The target is the YjbR protein from Actinomycetes, possibly a single domain of it.

Target sequence: MPDRPDVPPALVERLRGLLRFPECHEEDAWTGVRWRVRKATVAHVFGGEDQLFRVTFRAEPQEVRAFEHLGHPYFRAGWGVDAVGVVLDGGTDWDEMAELLTDSYCIQAPRQLADAVDRPEPAG

Starting minibinder: GLTLEQLEAFIAKYYDELVRIYAENTETFKEFLRRKGGGLEMSDEEIEDAAMYMHALLIIARAKYLAQ

A model of the two together, with the target as the first chain:
């Protein structure tokens, strides 16, 4: 009986759609799937023996503290670095996830690449 | 190179220390692996992969502990 379920392909596809950044590459990890820009991890999705799926990503220190205070579905995921995790389920706010994953990319990417993504979109 | 079986044996051997380091947030998993993993021949990429795996396991373990 597997203790660590594979991340559903549909969930990986959803995250892939949100992580279409310059030089951002999807890779199999020893558990789950990760996205890296160069050698820096932007996001990591994995399942566990508890049958829940989680994505972890980088955030600014004040945001880590705010999300930790809010509690579920957010949790502190940093280990020597500032990172947040989200438990993914049917209630996940995917518009918010898009913003959070973009922020993680901009933290991790070289400035030239991050500047290209972080530019304001024109108002409609 | 490092196998998953070797990594899991390492994690089992040092589990209590890993939990403490995680709780104290005083040392990264990569630093820990470099400090304690001298008997495991690991490339920089293997250290990254191992650290990510250990992090995921401890996230799940902490979630189970808090749910009790």
């Amino acid at each position: 009986m597997p203790d660590r379920p594979d991340v559903p392909p549909a969930l990986v596809e959803r995250l892939r759609g949100l992580l279409r950044f310059p030089e951002c590459h999807e890779e199999d990890a020893w558990t789950g799937v990760r996205w890296r820009v160069r050698k820096a991890t932007v996001a990591h999705v994995f399942g566990g023996e508890d049958q829940l799926f989680r994505v972890t990503f980088r955030a600014e220190p004040q945001e880590v503290r705010a999300f930790e205070h809010l509690g579920h579905p957010y949790f502190r995921a940093g280990w020597g670095v500032d990172a947040v995790g989200v438990v993914l389920d049917g209630g996940t706010d995917w518009d918010e996830m898009a913003e959070l994953l973009t922020d993680s990319y901009c933290i991790q990417a070289p400035r030239q690449l991050a500047d290209a993504v972080d530019r304001p979109e024109p108002a409609g | 190179g490092l196998t998953l079986e070797q990594l899991e044996a390492f994690i089992a051997k040092y589990y209590d220390e890993l939990v403490r380091i995680y709780a104290e947030n005083t040392e990264t998993f990569k630093e820990f692996l470099r400090r304690k993993g001298g008997g495991l021949e690991m490339s920089d990429e293997e250290i990254e992969d191992a650290a990510m795996y250990m992090h995921a396991l401890l996230i799940i373990a902490r979630a189970k502990y808090l749910a009790q």

Every structure and binding effect here is predicted by a model, not measured in an experiment.

We begin with three changes to the binder: E8A, F29I and A56P. E8 has no steady contact, F29 lies against the target's W79, and A56 against its F46. Computed binding goes down sharply, and no reliable placement emerges. Proline inside helix 3 is the natural suspect, since it breaks backbone hydrogen bonding, though the changes aren't tested separately.

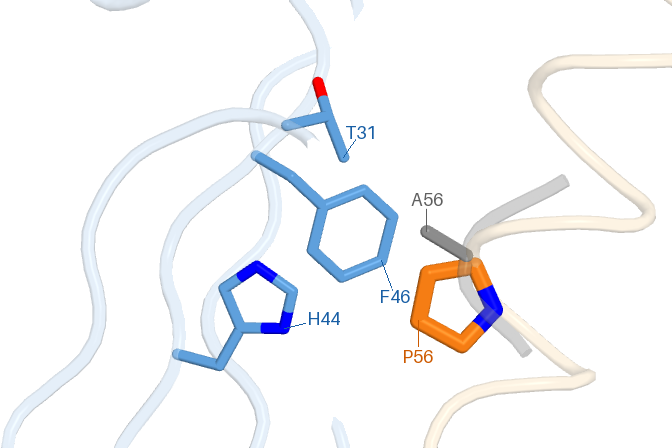
A56P near the target's T31, H44 and F46, with the old side chain gray, the new one orange and target residues blue. Here and below, any dashes link polar atoms that lie close in one sampled model; the description keeps to bonds found in a majority of the models.

Back on the starting parent, we try D49L, Y53I and L57D. D49 forms a salt bridge with the target's R34, Y53 hydrogen-bonds to its R4, both touch its W30, and L57 grazes R4. This design is much less likely to bind, by the model. The new side chains at 49 and 53 still reach W30 but lose those polar bonds, and a new bridge from D57 to R4 apparently can't compensate.

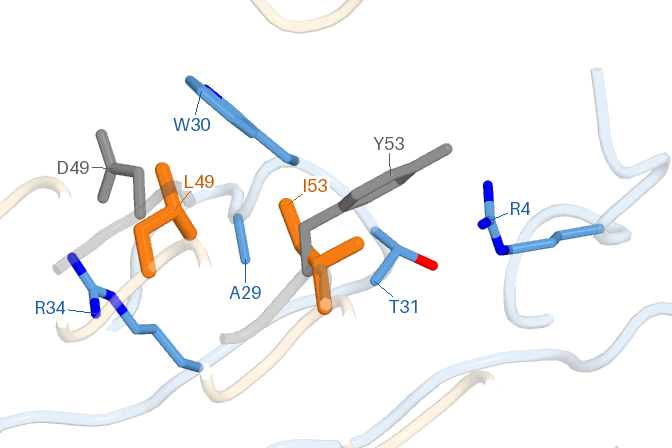
Y53I and D49L beside the target's R4, W30, T31 and R34.

Now take L2S, E45R and D49E. L2 rests on the target's W30, while E45 and D49 pair with its basic patch of R34, R36 and K39. The changes are predicted to destabilize the complex. The binder shifts, S2 lets go, and the new glutamate turns to the target's T41. With those salt bridges gone, arginine at 45 looks poorly suited to a positive surface.

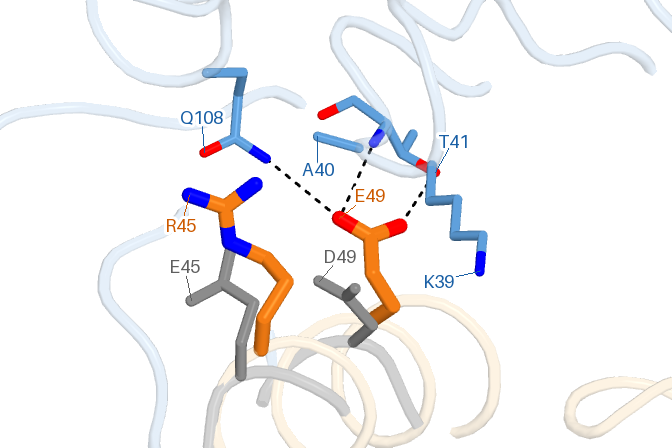
D49E and E45R near the target's K39, A40, T41 and Q108, with the old binder overlaid on the new pose.

Next come N25V and L57P. N25 hydrogen-bonds to the backbone of the target's G80, and L57 only brushes its R4. Computed binding falls a long way. V25 holds nothing, and although P57 meets the target's W30, the binder moves and its L2, L4 and L7 all leave that ring. Proline may be distorting helix 3.

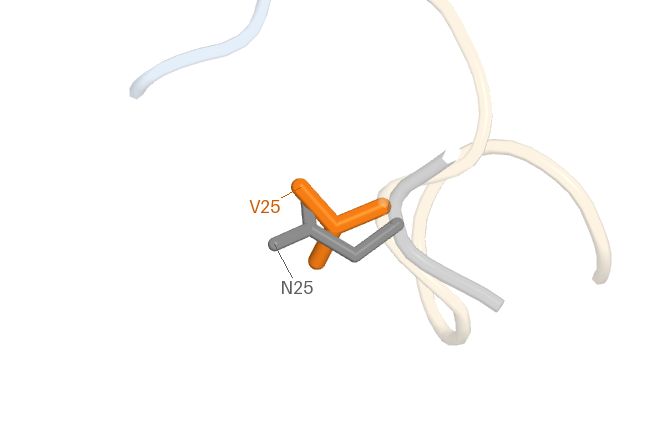
N25V, with the old binder overlaid on the new pose and no target residue close enough to draw.

Consider N25G, E48D and M52L. N25 has its bond to the target's G80, E48 has no steady partner, and M52 sits against the target's R34, T41 and H44. By the model, this design is more likely to bind, and it becomes the parent.

L52 keeps those neighbors and adds the target's W79, while G25 and D48 make only glancing contact. The binder's Y22 and F29 come off W79 and hydrogen-bond to the backbone of the target's R76 and G78, respectively. Glycine's flexibility may allow that rearrangement, and leucine may fit more snugly, but we can't divide the credit.

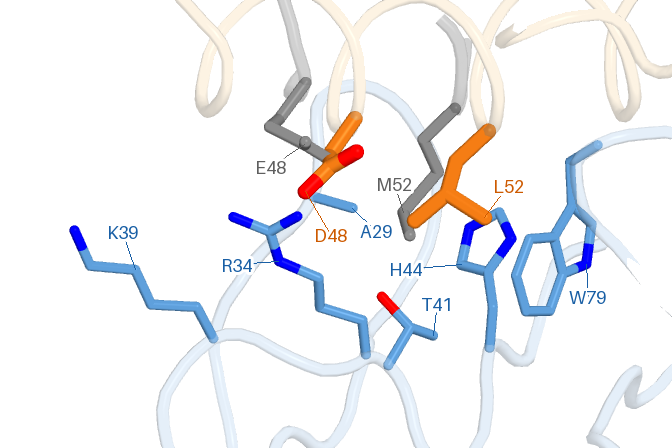
M52L and E48D among the target's R34, K39, T41, H44 and W79.

On this parent we make E41V, L52E and H55F. E41 has no steady contact, and L52 occupies the site just described. H55 lies along the target's A77 to W79, hydrogen-bonding to the backbone of G78. The complex is predicted to be strongly destabilized. E52 bonds to the target's T41 but leaves its R34 and H44. F55 gains aromatic neighbors but cannot make histidine's hydrogen bond. Either loss could matter.

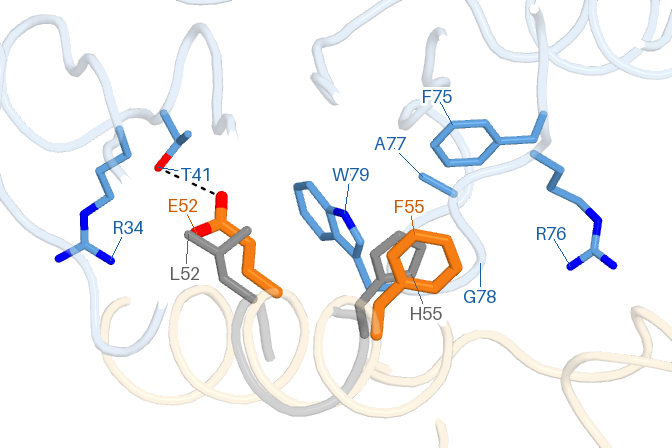
H55F and L52E with the target's R34, T41, F75, G78 and W79.

The next design carries G25D and K64S. G25 skims the target's R76, and K64 forms a salt bridge with its E49. Computed binding drops steeply. Neither replacement holds the target, the binder shifts, and its Y22 loses the bonds to R76. Aspartate may disfavor the loop shape that glycine allows, on top of the missing bridge.

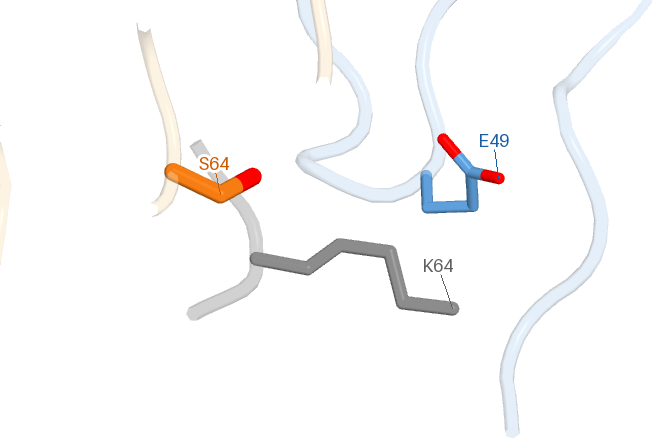
K64S beside the target's E49.

What about H55W with K64R? H55 bonds to the target's G78, and K64 pairs with its E49. The model finds binding far less likely. W55 touches more residues, including the target's F46 and F75, but the hydrogen bond disappears, and R64 touches E49 without a salt bridge. Extra bulk at 55 seems a poor substitute for a well-placed polar bond.

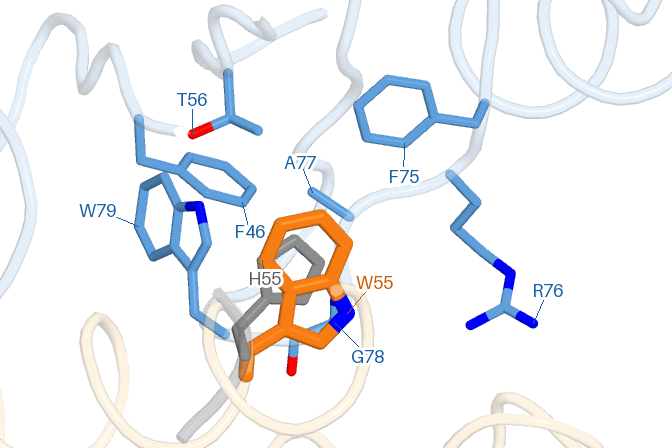
H55W among the target's F46, T56, F75, G78 and W79.

We turn to E24L, K30E and A63E. E24 has no steady partner, K30 lies on the target's W79 with a bond between their backbones, and A63 is just within reach of its D50 and R54. Computed binding goes down. E30 preserves the W79 contacts. E63 bridges to R54 but also approaches the negative D50, so repulsion may outweigh the gain.

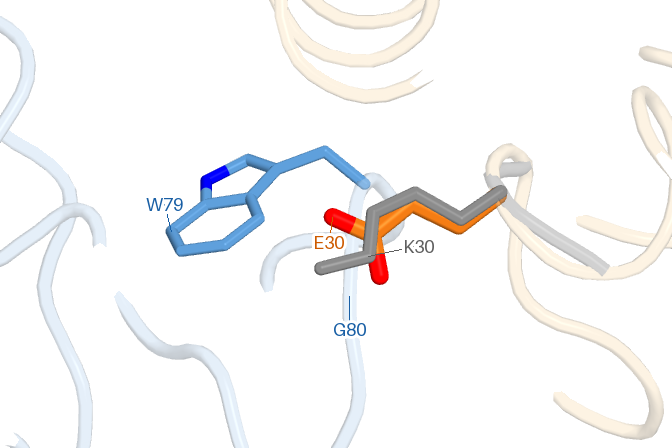
K30E next to the target's W79 and G80.

Then we have K13E and I60M. K13 makes no steady contact, and I60 touches the target's F46. The pair is predicted to stabilize the complex, and both changes pass into the new parent. M60 keeps F46 and extends along the target's G47, E49 and D50, although the binder's K64 stops packing on E49. Methionine's long, flexible chain plausibly follows this loop better. E13 touches nothing, so any contribution from it would be indirect.

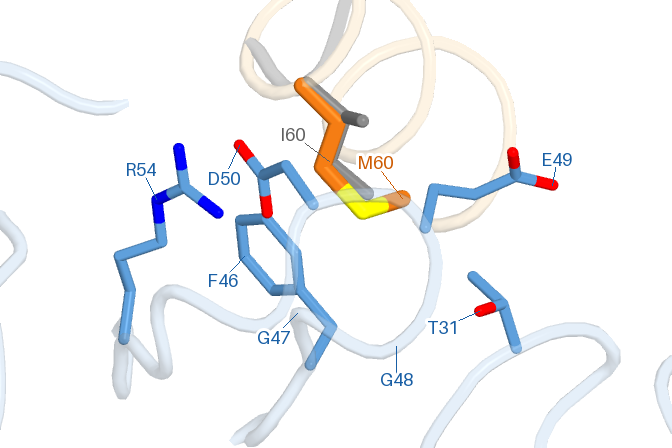
I60M along the target's F46, G47, E49 and D50.

Now we try L7Y and L52A. L7 leans on the target's W30, and L52 on its R34, T41, H44 and W79. Binding becomes much less likely, by the model, which finds no convincing arrangement. Alanine would probably leave a gap at the center of the interface, and tyrosine might crowd W30.

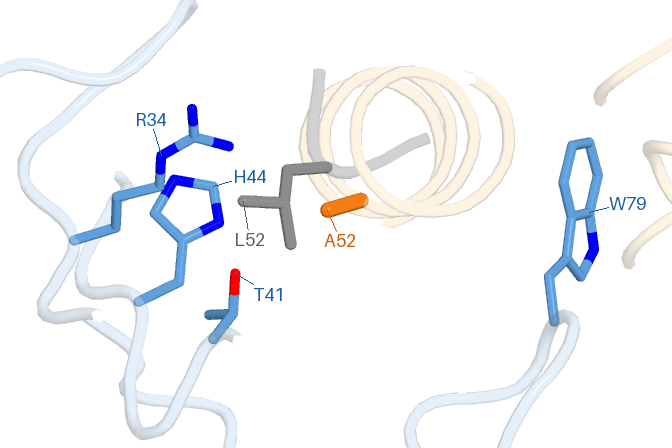
L52A with the target's R34, T41, H44 and W79.

Another design combines L4T, L52P and A56Y. L4 touches the target's W30, L52 fills the central site, and A56 faces the target's F46. Computed binding plunges, leaving no dependable structure to read. Proline could disrupt helix 3, and tyrosine may be too large for alanine's space.

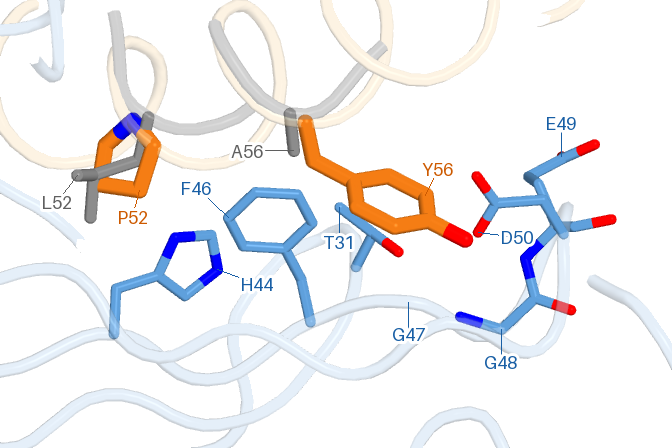
L52P and A56Y near the target's T31, H44 and F46, with the variant overlaid on the parent's pose.

Next are E45D, D49R and A51S. E45 pairs with the target's R36, D49 with its R34, and A51 touches its W79. Together they are predicted to destabilize the complex severely, and the binder's position is uncertain. A likely problem is arginine at 49, which would turn attraction to R34 into repulsion.

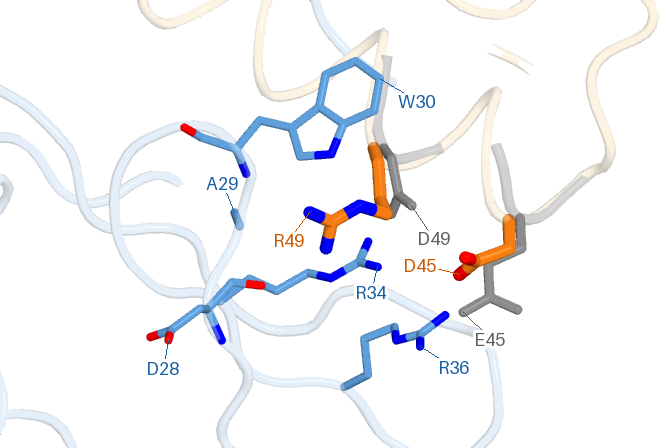
D49R and E45D near the target's W30, R34 and R36, with the variant overlaid on the parent's pose.

Take L4A, F29M and A63D. L4 sits on the target's W30, F29 shares a backbone hydrogen bond with its G78, and A63 has no steady contact. Computed binding goes far down. The binder shifts: M29 meets the target's W79 and D63 bridges to its R54, but the G78 bond goes, and positions 4 and 7 leave W30. The new contacts seem not to replace those anchors.

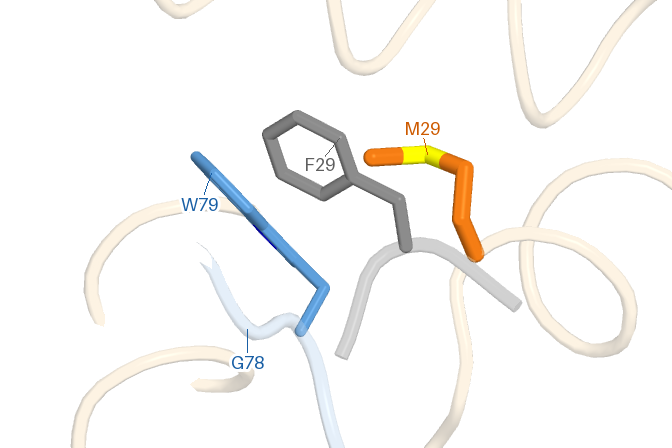
F29M beside the target's G78 and W79.

We move to T28V and K30Y. T28 nestles against the target's G80 and V81, and K30 bonds to the backbone of its W79. This design is far less likely to bind, by the model. Y30 lies on W79 and G80 without that bond, V28 loses contact, and the binder's Y22 releases the target's R76 as the pose shifts. These side chains may upset the alignment of the two backbones.

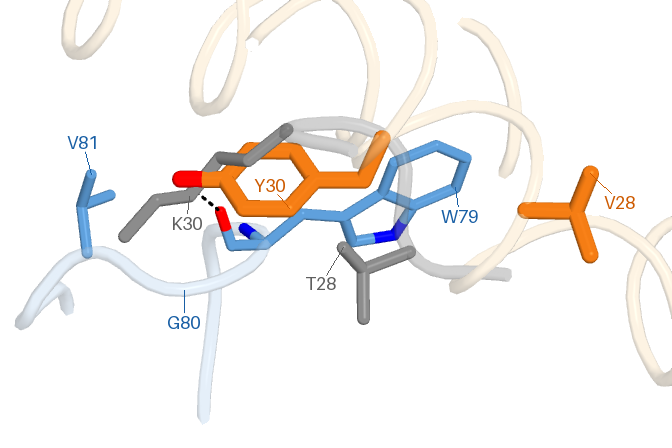
K30Y and T28V by the target's W79, G80 and V81, with the old binder overlaid on the new pose.

Here are L52E and M60I. L52 holds the central site, and M60 runs along the target's F46, G47, E49 and D50. A large destabilization is predicted. E52 gains a salt bridge to the target's R34 and a hydrogen bond to its T41, but leaves its W79, while I60 loses G47. The binder's Y22 and F29 also lose their backbone bonds. Partly burying a charge at 52 may cost more than its new bonds return.

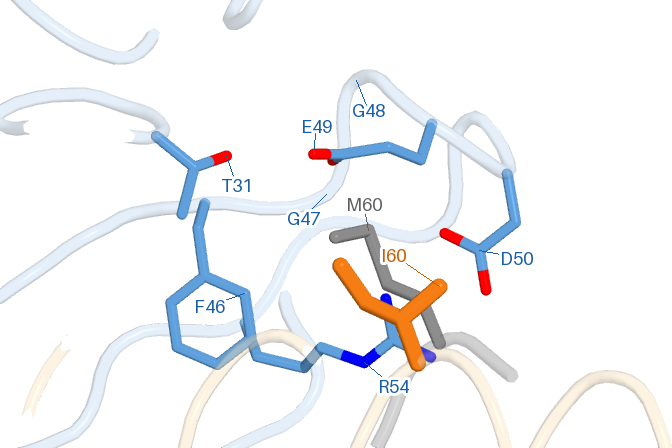
M60I with the target's F46, G47, E49 and D50.

Now consider L52R and I59D. L52 touches the target's R34, T41, H44 and W79, and I59 its F46 and R54. Computed binding declines sharply, with no trustworthy placement. Both changes put charge where nonpolar side chains pack, and R52 would probably be repelled by R34.

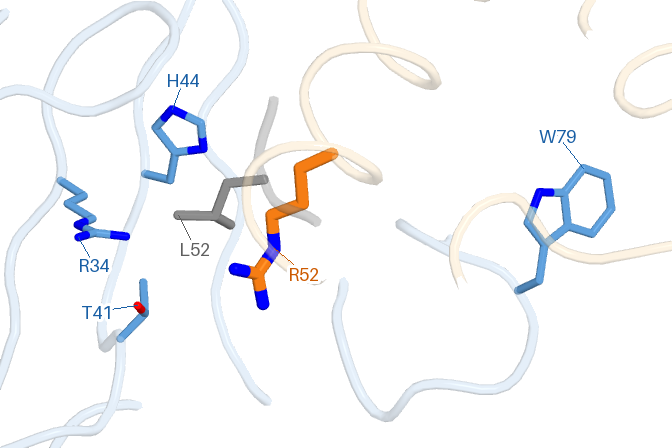
L52R among the target's R34, T41, H44 and W79.

The best design overall carries K13E, N25G, E48D, M52L and I60M. By the model, it is far more likely to bind than the start, and its interface is predicted with confidence.

Final minibinder: GLTLEQLEAFIAEYYDELVRIYAEGTETFKEFLRRKGGGLEMSDEEIDDAALYMHALLIMARAKYLAQ

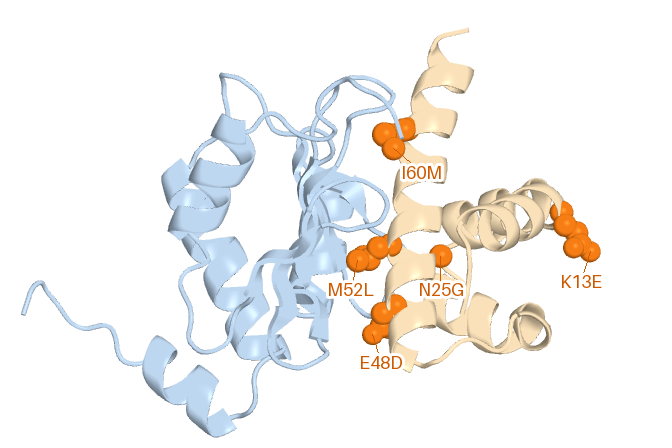
The final complex, with the target pale blue, the binder pale orange and the changed side chains as orange spheres.

So what does this target want? Since changes always came in groups, single-position preferences are inferences. The predictions favor a largely nonpolar face on the binder's helix 3: leucine at 52 between the target's H44 and W79, then a small A56, I59 and a flexible M60 around its F46. They favor covering the target's W30 with L2, L4, L7 and Y53, and placing the acidic E45 and D49 opposite its R36 and R34.

Along the target's R76 to W79, they favor backbone hydrogen bonds from the binder's Y22, F29, K30 and H55, with glycine at 25 and threonine at 28 nearby. They disfavor proline in helix 3, charge or a tiny side chain at 52, larger aromatics at 55, arginine facing the basic patch, and acids at 63 near the target's D50.